The target was a DUF2513 domain-containing protein from Burkholderiaceae.

Target sequence: MKRNMDLLRELMLKLEVLPVPTTTFRMIHGHEDEVRIDGYTVEEIDYHLSLLDQAGFIHAGGLDFGMGIDIGGTAFRGLTWAGHDFIDSVRSKDVWDQTKVAAAKVGGFTVDILVTAAKAYVQRKFTEFLSGPH

Starting minibinder: MSAREQRIIDLRRAISSFQLYIERNEGTAKNHPDKEERRRPREQAIKSKRVLRRLQRMLAETLAQ

All structures and effects described here were computed predictions, not measurements.

## Variant 1: R13H

Carrying R13H, the binder was predicted to bind about as well as the starting design, which remained the current lead. On the binder's first helix, Arg13 had rested against target Thr23 and Thr24 and hydrogen-bonded to both. His13 kept all of this except the bond to Thr24, suggesting that arginine offered nothing special here.

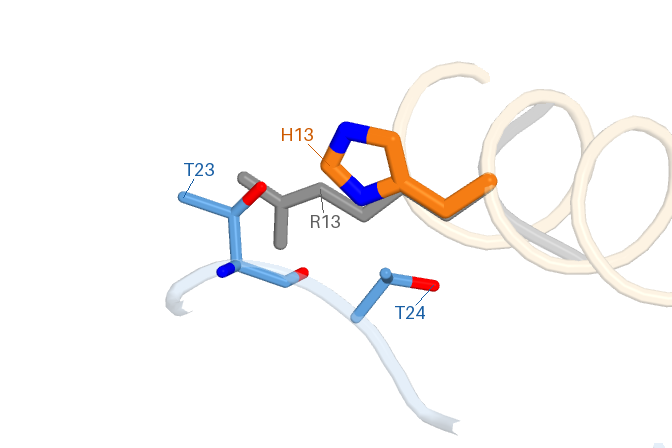
R13H beside target Thr23 and Thr24, with the old side chain gray, the new one orange and target residues blue. Only one of the repeated predictions is pictured each time, with dashes for its possible hydrogen bonds; the text counts only contacts that most of the models share.

## Variant 2: R13E

R13E improved predicted binding relative to the current lead and was carried forward. Glu13 kept only the packing against target Thr24, so its own contacts did not explain the gain. Binder Tyr21 may have contributed, as it now touched target Ile28 and hydrogen-bonded to the Gly72 backbone.

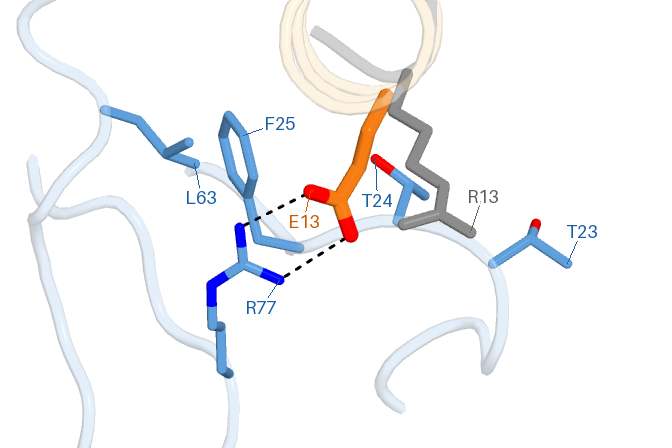
R13E with target Thr23, Thr24, Phe25 and Arg77.

## Variant 3: R40W

The computed verdict on R40W was strongly beneficial, and the mutation was kept. On the binder's second helix, Arg40 had lain against target His31 and Val42 and formed a salt bridge with Glu43. Trp40 instead packed against target His29 and His31. Its broad indole ring probably suited this histidine pair well enough to outweigh the loss of the salt bridge and of contacts from binder Tyr21 and Asn25.

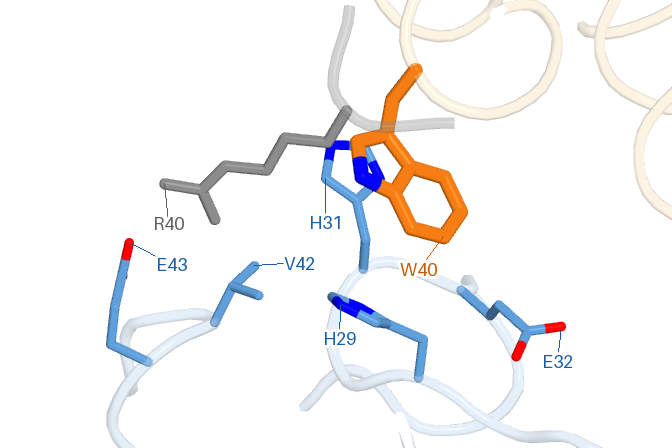
R40W with target His29, His31, Val42 and Glu43.

## Variant 4: R24L

With R24L, the binder was expected to rank far below the current lead. Arg24, on the first helix, had hydrogen-bonded to the backbone of target Met27 and paired with Glu32, despite the like charge of target Arg26 nearby. Leucine can make neither bond, a plausible cause, although this variant could not be placed reliably on the target.

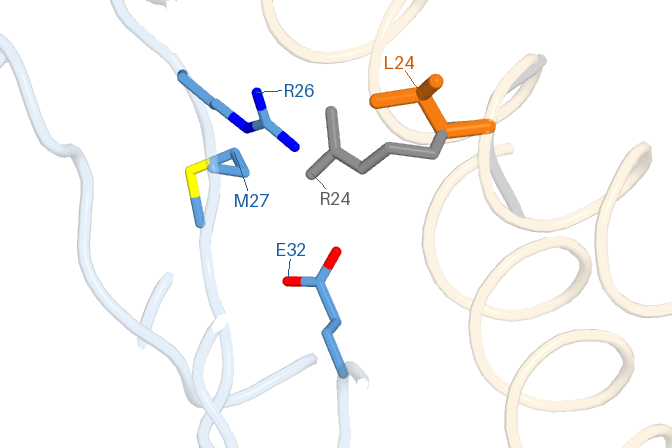
R24L laid onto the earlier design's pose, with target Arg26, Met27 and Glu32.

## Variant 5: R24T

Carrying R24T, the binder was predicted to bind far worse than the current lead. The new threonine found no consistent partner on the target. Taken with leucine, this suggested that the position needed arginine's reach and charge, and that polarity alone was insufficient.

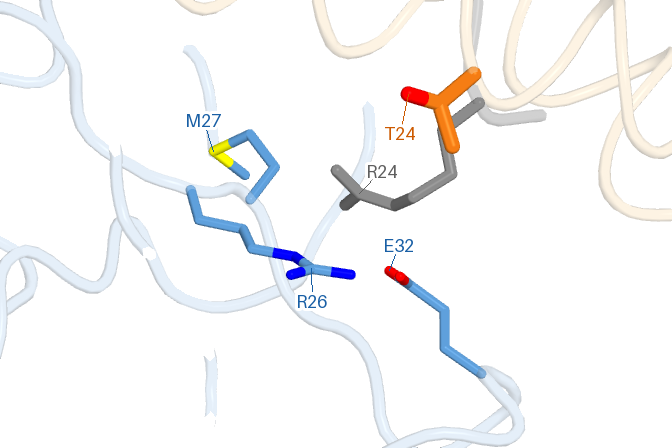
R24T with target Arg26, Met27 and Glu32.

## Variant 6: E13Y and K47H

Together, E13Y and K47H greatly impaired modelled binding. In the current lead, binder Glu13 by now lay against target Thr24 and Phe25 and formed a salt bridge with Arg77. Tyr13 packed against target Thr23 and Thr24 without that bridge. On the second helix, Lys47 had only grazed target Asp70 and Ile71, whereas His47 hydrogen-bonded to the Asp70 backbone. The lost charge pair may have mattered, but neither mutation was tested alone.

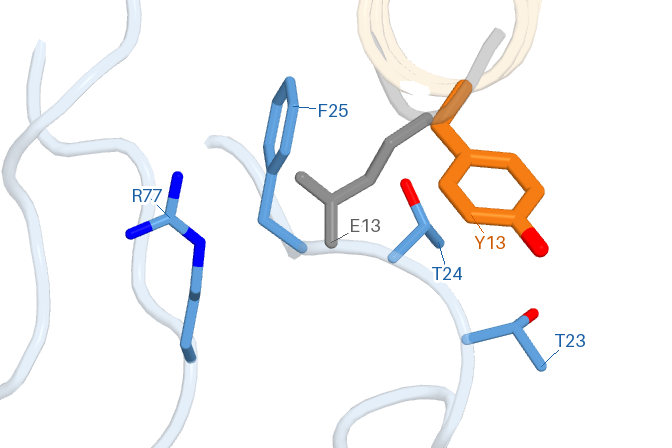
E13Y with target Thr23, Thr24, Phe25 and Arg77.

## Variant 7: W40H

The prediction for W40H was detrimental. His40 touched target His31 and Val42 but not His29, which Trp40 had covered, and binder Glu13 also lost contacts. The smaller ring apparently could not span both target histidines.

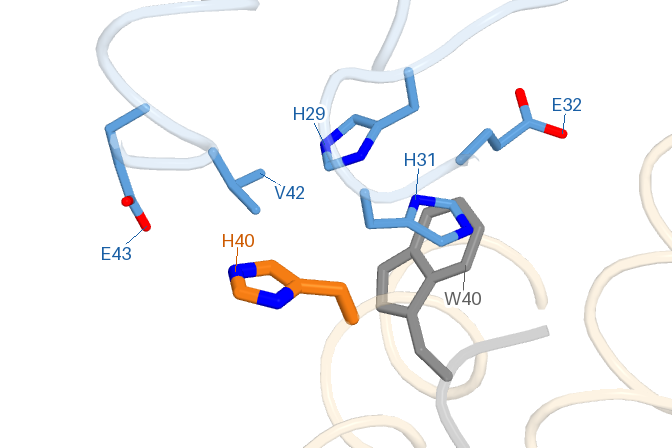
W40H with target His29, His31 and Val42.

## Variant 8: D10K

With D10K, the binder fell far below the current lead in predicted binding. Asp10, on the first helix, had rested against target Phe65. Lys10 merely brushed target Phe65, Met67 and Ile69, and the binder adopted a different pose. Either the greater length or the reversed charge could have unsettled the original arrangement.

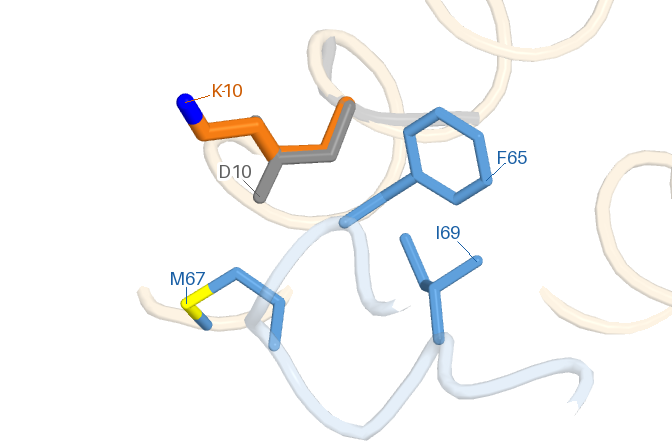
D10K with target Phe65, Met67 and Ile69, the old binder laid onto the new pose.

## Variant 9: Q44E

Carrying Q44E, the binder was expected to bind worse than the current lead. Gln44, on the second helix, had hydrogen-bonded to the backbone of target Ile71. Glu44 instead bonded to target His29 and packed against it and Gly72. Glutamate lacks the amide's hydrogen-bond donor and is costly to strip of water, which may have outweighed the new contacts.

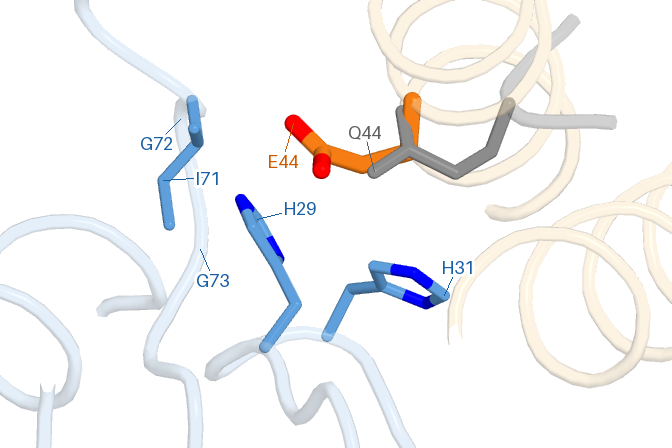
Q44E with target His29, Ile71 and Gly72.

## Variant 10: S17H

Relative to the current lead, S17H severely impaired computed binding. Ser17, on the first helix, had nestled against target Thr24 and Phe25 and hydrogen-bonded to the Phe25 backbone. His17 reached target Met27 and His29 instead, the pose shifted, and binder Glu13 lost its salt bridge. The ring was probably too large for serine's space.

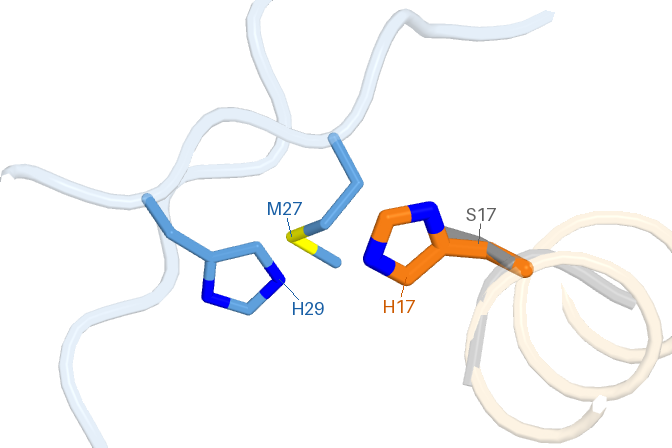
S17H with target Met27 and His29, the old binder laid onto the new pose.

## Variant 11: L11F and W40L

The computed verdict on L11F with W40L was strongly detrimental. On the first helix, Phe11 met target Phe65, as Leu11 had. Leu40 retained tryptophan's contact with target His31 but lost His29. This echoed W40H, although the penalty could not be assigned to either mutation alone.

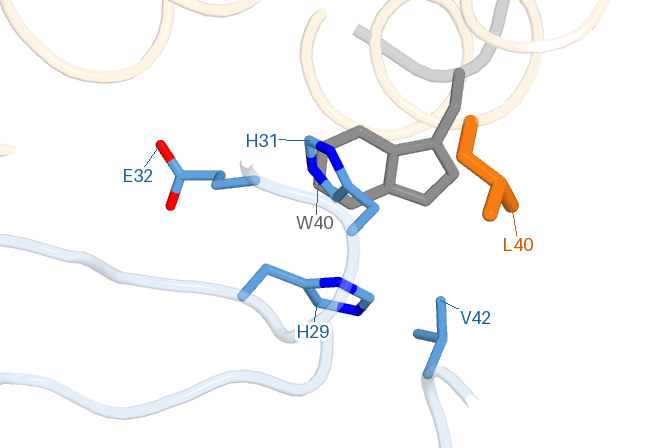
W40L with target His29, His31 and Val42.

## Variant 12: L55Y

With L55Y, the binder was predicted to rank alongside the current lead, and the mutation was not kept. On the second helix, Tyr55 preserved leucine's packing against target Phe65, added Met67 and hydrogen-bonded to the Leu63 backbone. Binder Glu13 meanwhile lost its backbone bond to target Thr24. Extra local contacts thus brought no evident net gain.

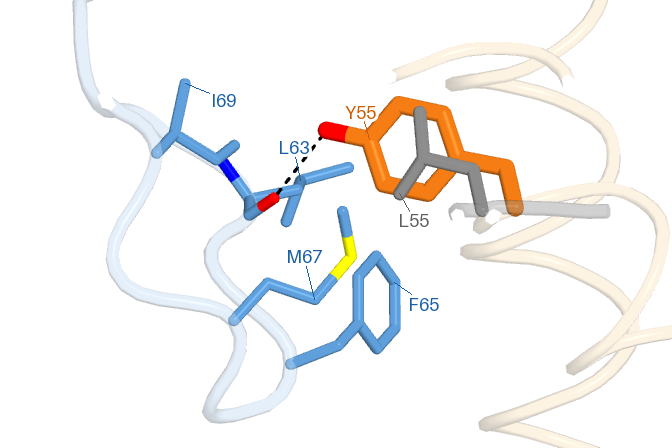
L55Y with target Leu63, Phe65 and Met67.

## Variant 13: E13W

Carrying E13W, the binder was modelled as binding worse than the current lead. Trp13 lay against target Thr23, Thr24 and Leu63 and hydrogen-bonded to both threonine backbones, but gave up Phe25 and the Arg77 salt bridge. Negative charge seemed more useful than bulk here, consistent with the arginine, histidine and tyrosine results.

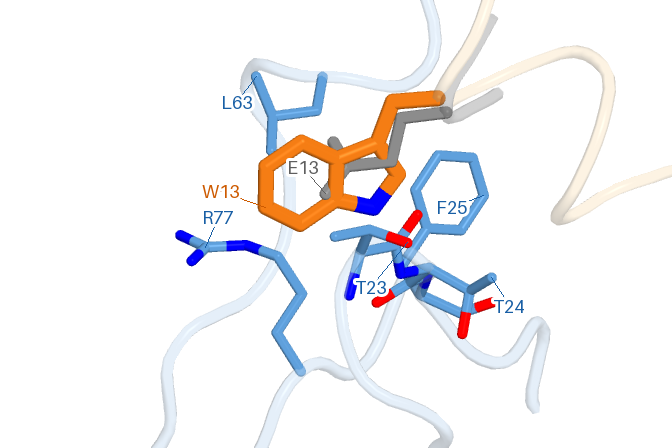
E13W with target Thr23, Thr24, Leu63 and Arg77.

## Variant 14: S16L and Q44L

S16L with Q44L improved predicted binding over the current lead, and both were carried forward. On the first helix, Leu16 touched target Thr24, as serine had. Leu44 exchanged glutamine's bond to target Ile71 for packing against His29 and Gly72, while binder Tyr21 and Asn25 regained hydrogen bonds to target Gly72 and His31, respectively. Glu44 had reached the same patch, so a nonpolar side chain may have suited it better, but the two leucines' contributions were not separated.

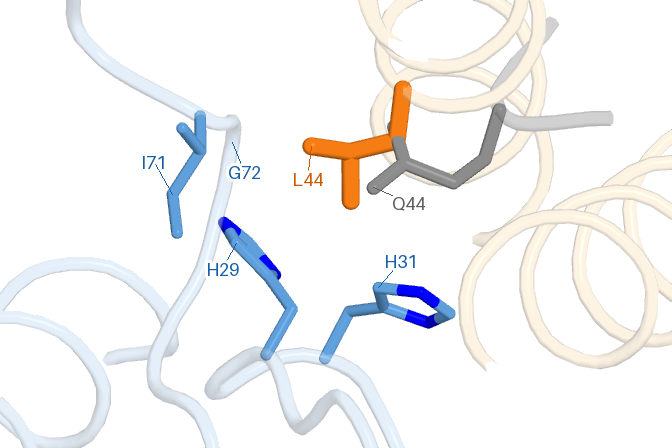
Q44L with target His29, Ile71 and Gly72.

## Variant 15: S17T and R54V

The prediction for S17T with R54V was strongly detrimental. Binder Thr17 still touched target Phe25 but hydrogen-bonded to Thr24 in place of the Phe25 backbone. On the second helix, Val54 kept arginine's contact with target Met67 and added Ile69. The lost backbone bond, the lost positive charge or both could have been responsible.

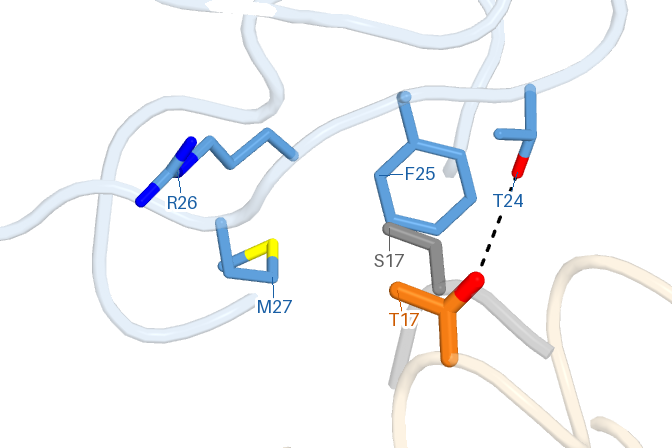
S17T with target Thr24, Phe25, Arg26 and Met27.

## Variant 16: S17Y

With S17Y, the binder was expected to rank far below the current lead. Tyr17 stretched along target Phe25, Arg26 and Met27, bonding to the backbone of Met27 rather than Phe25. Binder Glu13 lost its salt bridge and Leu16 its packing, suggesting again that bulk here disturbed neighbouring contacts.

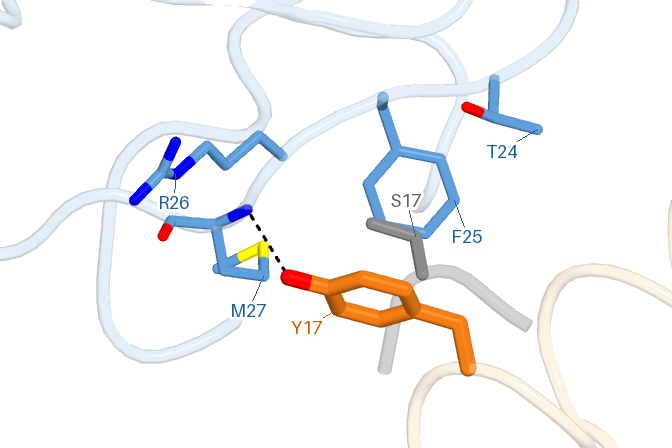
S17Y with target Thr24, Phe25, Arg26 and Met27.

## Variant 17: R54D

Carrying R54D, the binder was predicted to bind far worse than the current lead. Asp54 touched target Met67 just as Arg54 had, so local contacts left the drop unexplained. Farther away, binder Glu13 lost its salt bridge to target Arg77, and Leu16 its contact with target Thr24.

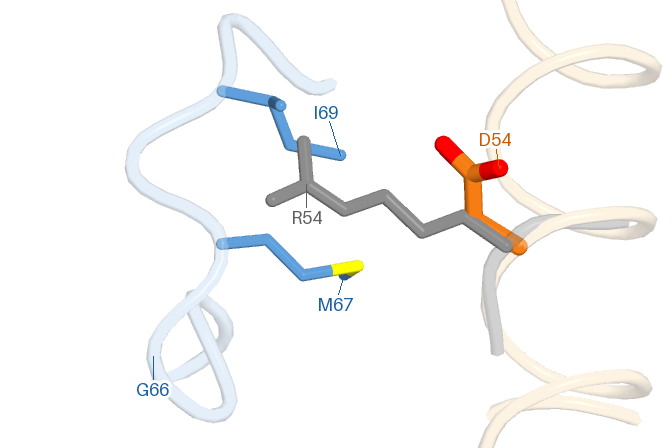
R54D with target Gly66, Met67 and Ile69.

## What the predictions favored

The best design was variant 14, which carried R13E, S16L, R40W and Q44L and far surpassed the start in predicted binding.

Final sequence: MSAREQRIIDLREAILSFQLYIERNEGTAKNHPDKEERRWPRELAIKSKRVLRRLQRMLAETLAQ

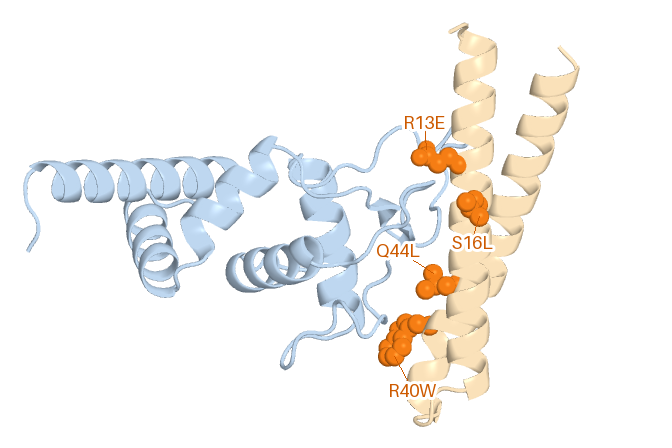
The final complex, with the target pale blue, the binder pale orange and side chains that differ from the start as orange spheres.

On the binder's first helix, the predictions favored glutamate at 13 near target Arg77, a small serine at 17 bonded to the target's Phe25 backbone, and arginine at 24 reaching target Met27 and Glu32. On the second helix, they favored a broad tryptophan at 40 across target His29 and His31. Leucines at 16 and 44 helped as a pair. Beside the target's hydrophobic Phe65 and Met67, binder Asp10 and Arg54 were best retained, while position 55 accepted leucine or tyrosine.

The predictions argued against rings at binder positions 13 and 17, shorter neutral side chains at 24, smaller ones at 40, glutamate at 44, and charge reversal at 10 or 54.